Side-chain changes in a minibinder against a bacterial metallophosphoesterase

An arginine stands out among the leucines and isoleucines near the N terminus of the target, a bacterial metallophosphoesterase. This largely hydrophobic loop and the surface beside it formed the site for a 71-residue minibinder. All structures and outcomes here were computed, so each verdict came from a prediction rather than an experiment.

Target sequence: MINLIIRLKYAIISDIHGNLEALESVIAEIEKKGVDTILCLGDVVGYGPNPNECVDIIRKRAEVILAGNHDYAPIGKLDVSYFNPWARSAIEWTADHLTQSSVDFLIELPLKIDLDGFTIVHATPQNPEEWNYINTIGDAALNFPEFNSQICFIGHSHVPMAIYVTENNEHRVSKKNPLKIKKSRRYIINVGSVGQPRDLNPKASFSIYDNKTNVYENFRVGYAVAETQRKIRETQLPEFLAERLAAGQ

Starting binder sequence: MRELPLTTYEFVYQGKDYKSLVSATWIEGKTLIANVDGEKFIRKAKASHNEQFVVFLEILKEIFEEMLERQ

Predicted starting complex, target first:
């Protein structure tokens, strides 16, 4: 019962983590490529030294914004006992530095949204409030029954990845980029991280999905990593959070 | 009040391609006022800030269908 389809080109970003330099570079690149809208899959804050600036940009520039675990934790919507010590330090620092305007924005963010032909969620469509990871084909297999759309876009792991299931119920990883979405397949696609890549590539990750052509493409954009590192080192944030940016860890 | 800027939207209906010039305004998250090819549509729908784009697209699809089926 799909009588009418609006054709849109979506930019999809995730895991900004208070990295203003990365976010600004990604936004500039998105503007050059031209899109109809920007979707943000969450973790606008956490780890990075510019949480309020990133919130201000995202509330202005993105049409749909989800919560990640680092958006909920510093405002008291998530138990921080599950985070490693570096993440807990960053959450505490972020909580001390968020403006009330940023808190008010973050508190209302939803966990999961269905759009035309795809679902977006920060972590997993299965129990999105539990913040589980999809790292393996096995993880993906548990999650394909938990959304109805052809595609589910996710973040959270900071590692771009596309996993699909065939008509014969075979689950596979696609290494194609750009990726042509096939009608006979369903997909779980991780768009990677703007502000804290963890795939050993320090460049900011963002993606474009064009529902006119059914093409998905992931992009990597250089940014002023050294400036972000300098700002982190001028705070009480752990040194590792600066170190890791240059390595894509 | 949230404004959706004037944009050409392409869409497919029953296998045929169309385009319309659209602008819209949310009034207090309770009313969407859309201008589609110069015709004004008013729809009451509650949408929080984070829902407004998705609800706008759903309403816009309904408006496009209504306009095409009148012809």
């Amino acid at each position: 019962m799909i009588n009418l389809i609006i054709r849109l080109k979506y930019a999809i970003i995730s895991d900004i983590h208070g990295n203003l330099e990365a976010l600004e570079s990604v936004i500039a690149e998105i503007e050059k490529k031209g899109v109809d809208t920007i979707l943000c899959l969450g973790d606008v804050v956490g780890y990075g030294p510019n949480p309020n600036e990133c919130v201000d940009i995202i509330r202005k520039r993105a049409e749909v914004i989800l919560a990640g675990n680092h958006d909920y934790a510093p405002i008291g919507k998530l138990d921080v006992s599950y985070f490693n010590p570096w993440a807990r330090s960053a959450i505490e620092w972020t909580a001390d530095h968020l403006t009330q305007s940023s808190v008010d924005f973050l508190i209302e963010l939803p966990l999961k949204i269905d759009l035309d032909g795809f679902t977006i969620v920060h972590a997993t469509p299965q129990n999105p409030e539990e913040w589980n990871y999809i790292n393996t084909i096995g993880d993906a297999a548990l999650n394909f029954p938990e959304f109805n759309s052809q595609i589910c876009f996710i973040g959270h792991s900071h590692v771009p990845m596309a996993i699909y299931v065939t008509e014969n119920n075979e689950h596979r990883v696609s290494k194609k980029n750009p990726l042509k979405i096939k009608k006979s397949r369903r997909y779980i696609i991780n768009v990677g991280s703007v502000g804290q890549p963890r795939d050993l590539n320090p460049k900011a990750s963002f993606s474009i999905y064009d529902n006119k052509t059914n093409v998905y493409e992931n992009f990597r954009v250089g940014y002023a990593v050294a400036e972000t590192q300098r700002k982190i080192r001028e705070t009480q944030l752990p040194e590792f959070l600066a170190e890791r940016l240059a390595a894509g860890q | 009040m949230r404004e959706l800027p004037l944009t050409t939207y392409e869409f497919v209906y029953q296998g045929k391609d169309y385009k319309s010039l659209v602008s819209a305004t949310w009034i207090e998250g309770k009313t969407l006022i859309a201008n589609v090819d110069g015709e004004k549509f008013i729809r009451k729908a509650k949408a929080s800030h984070n829902e407004q784009f998705v609800v706008f697209l759903e309403i816009l699809k309904e408006i496009f269908e209504e306009m095409l089926e009148r012809q």

At the start, the binder's first strand ran along the loop, with backbone hydrogen bonds from binder E10 to target R7 and from binder V12 to target I5. The binder's helix covered target L4, I6 and L8 and reached across to target T37, E63, V64 and P110. Each variant was made from the best design so far and compared with it.

The first variant carried N50→Q in the binder's helix and was predicted to be tolerated, with no real change. N50 had hydrogen-bonded to the backbone of target E108 and rested against target P110. The longer glutamine gave up that bond but added contact with target L109, perhaps an even trade. The starting design was retained.

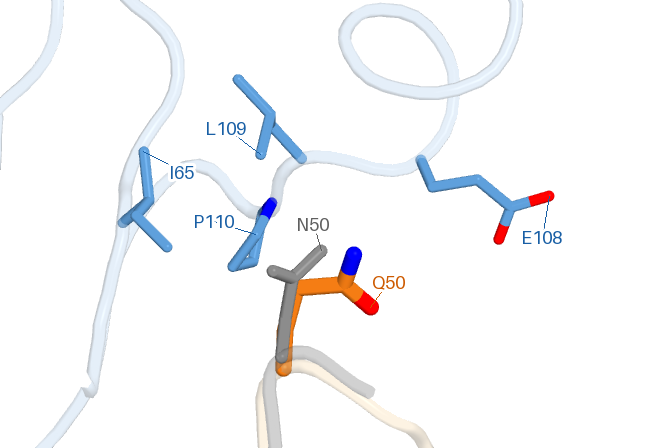
N50→Q beside target E108, L109 and P110, with the old side chain in gray, the new one in orange and target residues in blue. Each close-up shows one of several predicted models, with close polar atoms joined by dashes; the discussion ignores those that don't recur across predictions.

V12→S in the first strand and D17→V in the second together left the prediction about level and were not kept. Serine preserved the backbone bond to target I5 but lost valine's contact with target R7. Binder V17 lay against that arginine without a salt bridge, while binder E10 switched its own bridge from target K212 to R7, possibly compensating.

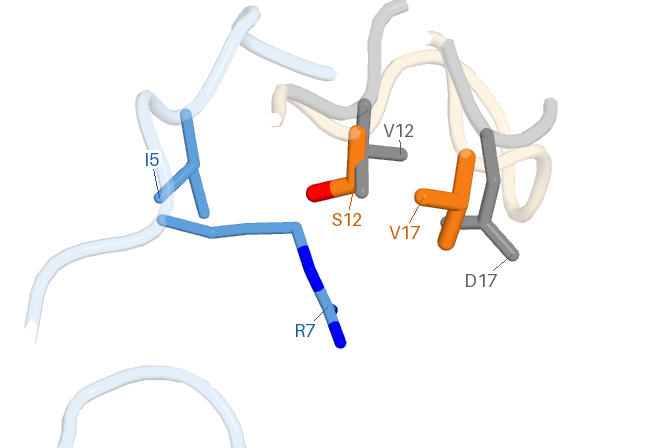
V12→S and D17→V with target I5 and R7.

Pairing V12→L with the loop mutation Q14→T was predicted to be severely damaging. The binder shifted, losing its backbone bonds to target I5 and R7 and its salt bridges to target E63 and K212. Binder L12 found no stable partner, and position 14 moved from grazing target N3 to lying against K212. Disrupted strand pairing probably explained the loss, though neither mutation was tested alone.

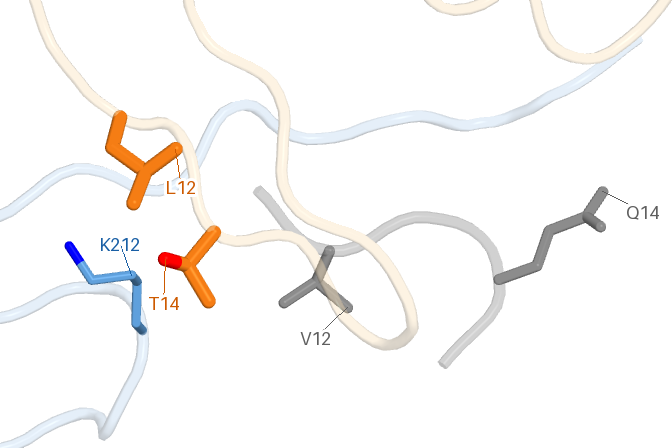
V12→L and Q14→T with target K212, the old binder superimposed on the new pose.

F11→Y, in the first strand, came out ahead in the prediction. Both rings lay against target L4 and I6, so the contacts did not explain the gain. Tyrosine preserves a broad face for these aliphatic side chains while adding a hydroxyl, which may suit a partly exposed position. This variant became the best design so far.

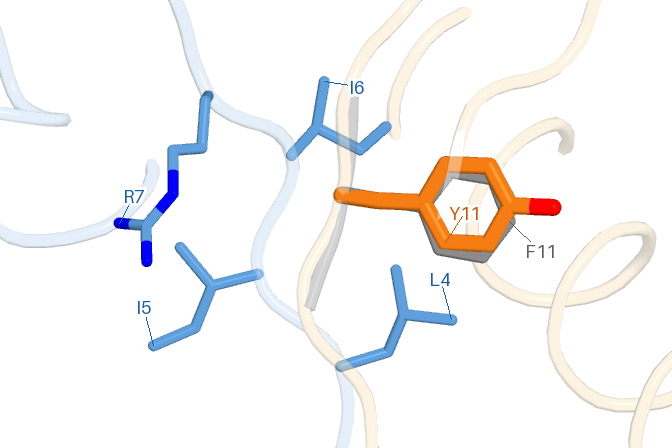
F11→Y with target L4, I5, I6 and R7.

In the helix, F53→I was strongly disfavored by the calculation. Phenylalanine had spanned target T37, E63 and V64, whereas isoleucine reached only E63. Binder N50 also lost touch with target P110, although binder Y9 gained target I6. The shorter, branched side chain seemed a poor substitute for a flat ring on this surface.

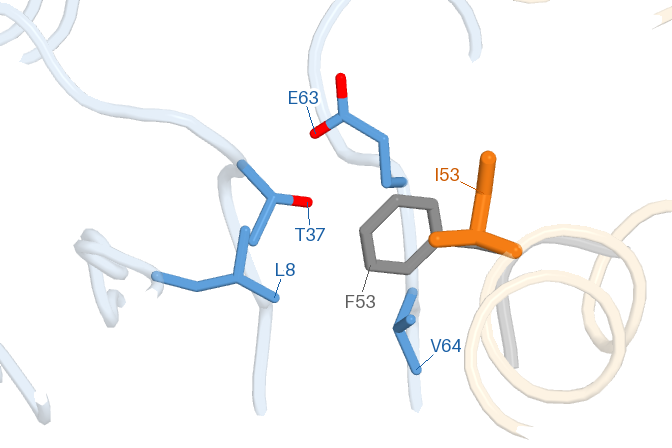
F53→I with target L8, T37, E63 and V64.

The predicted effect of R2→K, in the binder's opening loop, was neutral. R2 had formed a salt bridge with target E63 at the start but only brushed it in the best design so far. Lysine made no lasting contact, suggesting there was little to lose, and arginine stayed.

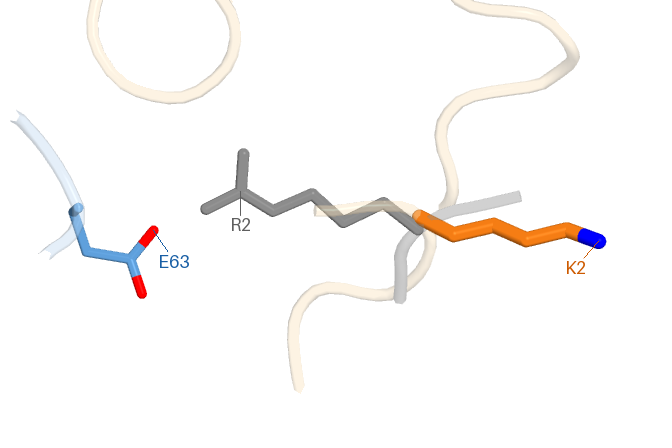
R2→K with target E63.

The helix mutations K61→M and E65→W together lowered predicted affinity. Lysine had laid its hydrocarbon stem against target L4 and I6 and paired its charge with target D116, while methionine retained only L4. At binder position 65, tryptophan touched target I2 in place of L4. The lost salt bridge was a plausible cause, but the two mutations could not be separated.

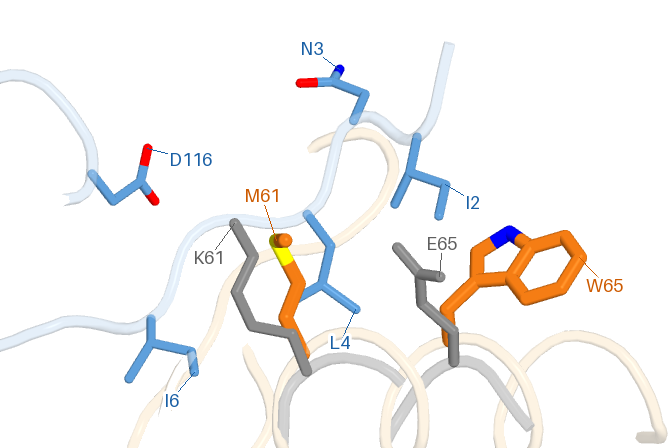
K61→M and E65→W with target I2, L4, I6 and D116.

With Y11→T in the first strand, the design fell far behind in the prediction. Threonine hydrogen-bonded to the backbone of target I5 but gave up the ring's contacts with target L4 and I6. Binder V12 lost its backbone bond, and binder F64 lost target L4. New contacts elsewhere with target I2 and L4 apparently could not replace what the ring had provided.

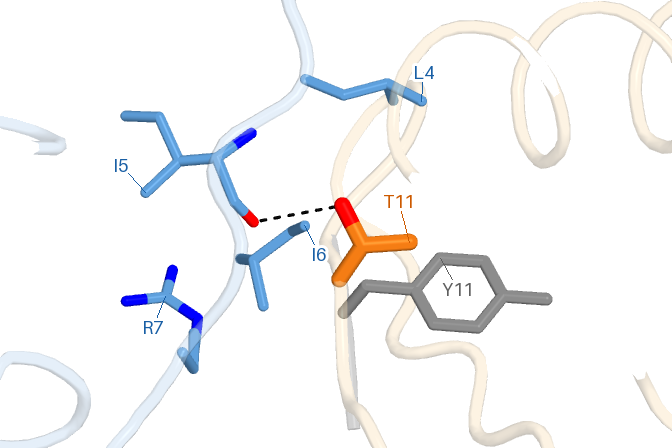
Y11→T with target L4, I5, I6 and R7.

Near the end of the helix, L68→Y had a large negative predicted effect. Leucine had only grazed target L4, and tyrosine held no consistent contact. So small a change at the interface did not account for the size of the drop.

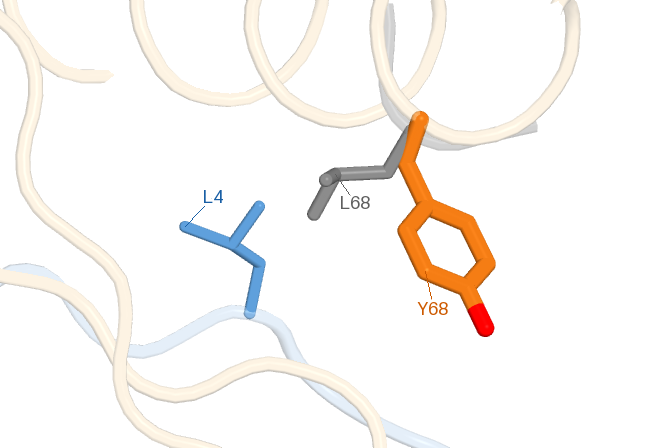
L68→Y with target L4.

One helical turn earlier, F64→I was disfavored by the calculation. Phenylalanine had covered target L4 and I6, but isoleucine touched only L4. Hydrophobic character alone seemed insufficient without the reach to span both residues.

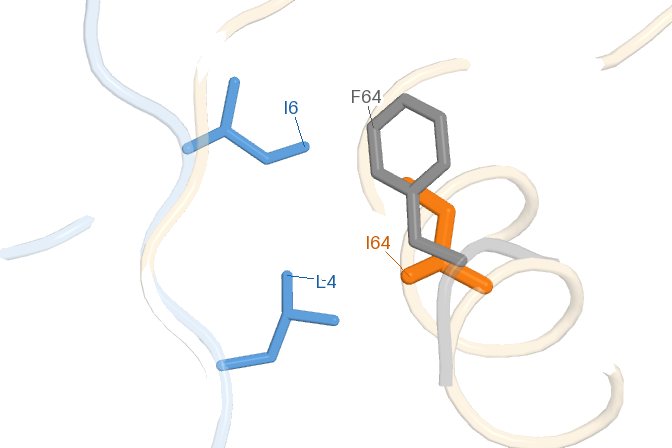
F64→I with target L4 and I6.

D17→V, this time alone, was predicted to be damaging. The second strand's salt bridge to target R7 dwindled to a glancing contact, and binder E10 again paired with that arginine. The same mutation had been tolerated alongside S12 and F11 in the binder, so the value of the aspartate's charge appeared to depend on the surrounding sequence.

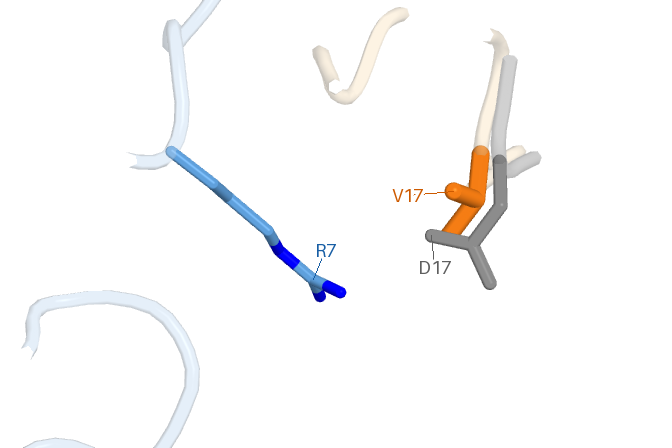
D17→V with target R7.

The helix variant F64→N came out behind in the prediction. The small, polar asparagine scarcely reached target L4 and lost I6, while binder P5 and L6 picked up contacts elsewhere. As with isoleucine, the likely cost was poorer coverage of the target's hydrophobic loop.

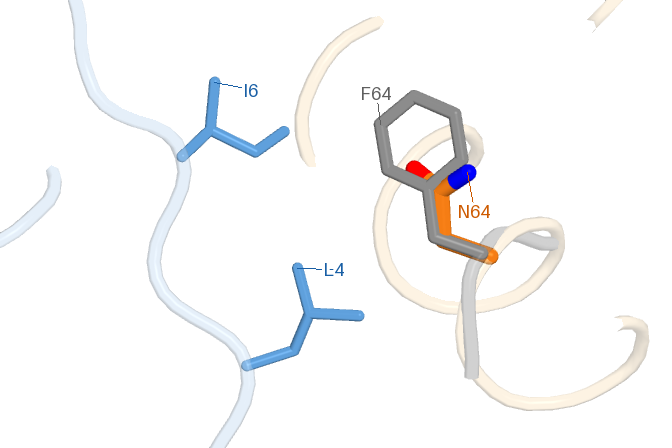
F64→N with target L4 and I6.

Predicted affinity was much lower with F53→L in the helix. Leucine touched target T37, E63 and V64 just as phenylalanine had, so the partners alone offered no explanation. Taken with the isoleucine variant, the result suggested that the breadth or flatness of an aromatic ring mattered here.

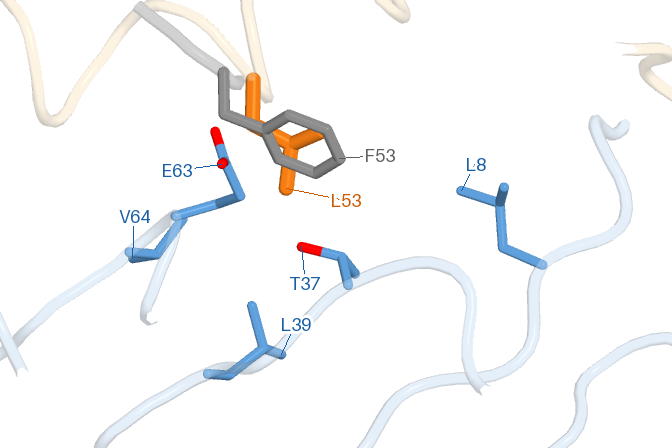
F53→L with target T37, E63 and V64.

T7→K, in the first strand, was predicted to be advantageous. Threonine had made no persistent contact, whereas the longer, positively charged lysine formed a salt bridge with target D36. The gain probably came from giving an idle position a partner of opposite charge. K7 joined Y11 in the best design so far.

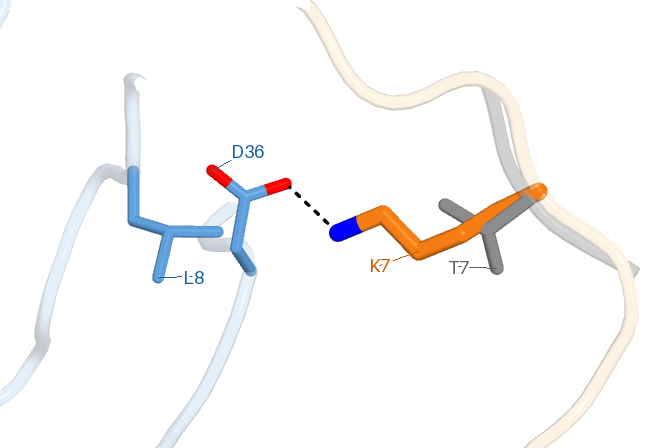
T7→K with target L8 and D36.

For N50→I combined with K61→D, both in the helix, the predicted effect was negative. Isoleucine added target L109 to the existing contact with P110. Aspartate kept target L4 but lost I6 and the salt bridge to target D116, whose negative charge it might repel. This echoed the earlier loss of binder K61, though again a second mutation clouded the cause.

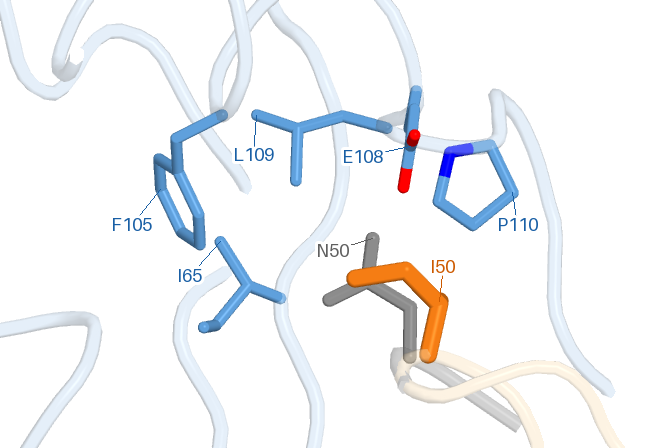
N50→I with target E108, L109 and P110.

The calculation favored a variant combining L4→Y in the binder's opening loop with E65→I in its helix. Tyrosine, like the leucine before it, only skimmed target E63. Isoleucine kept glutamate's contact with target L4 and added target I2, which binder K61 now reached too. A nonpolar side chain plausibly suited these neighbors better than a charged one, although neither mutation was isolated. Both were carried forward.

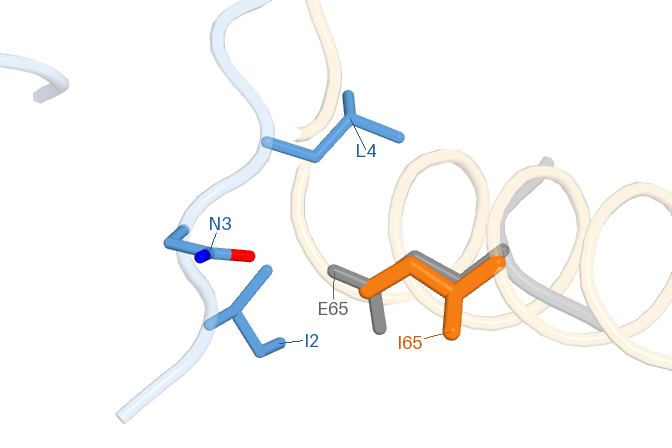
E65→I with target I2, N3 and L4.

F53→W, in the helix, was predicted to be tolerated, leaving the design about level. Tryptophan retained target T37, E63 and V64 and extended to target L8 and L115. This fitted a preference for an aromatic ring, but the added reach brought no clear benefit, and phenylalanine stayed.

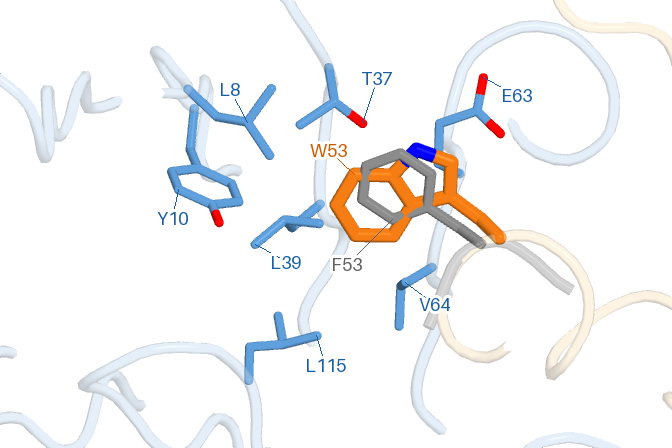
F53→W with target L8, T37, E63, V64 and L115.

The best design overall carried L4→Y, T7→K, F11→Y and E65→I. It came out far ahead of the start in the prediction, with a confidently modelled interface.

Final binder sequence: MREYPLKTYEYVYQGKDYKSLVSATWIEGKTLIANVDGEKFIRKAKASHNEQFVVFLEILKEIFIEMLERQ

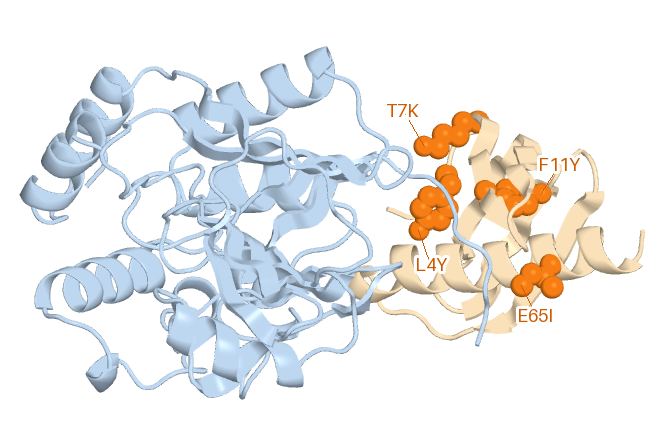
The final complex, with the target in pale blue, the binder in pale orange and side chains that differ from the start as orange spheres.

Against this target, the predictions favored a binder that paired a strand with the N-terminal loop and covered that loop's hydrophobic side chains. Binder E10 and V12 supplied the backbone bonds. Aromatic rings at binder positions 11 and 64 covered target L4 and I6, with tyrosine preferred at 11, and binder position 53 called for phenylalanine or tryptophan against target T37, E63 and V64. Around this core, the calculation favored complementary charges: binder K7 facing target D36 and, depending on context, binder D17 facing target R7. Support for binder K61 near target D116 and binder I65 near target I2 and L4 came only from paired mutations.

The predictions argued against replacing the aromatic rings at binder positions 11, 53 and 64 with smaller side chains, disturbing the strand pairing, or putting tyrosine at binder position 68. Conservative mutations at binder positions 2 and 50 made little predicted difference.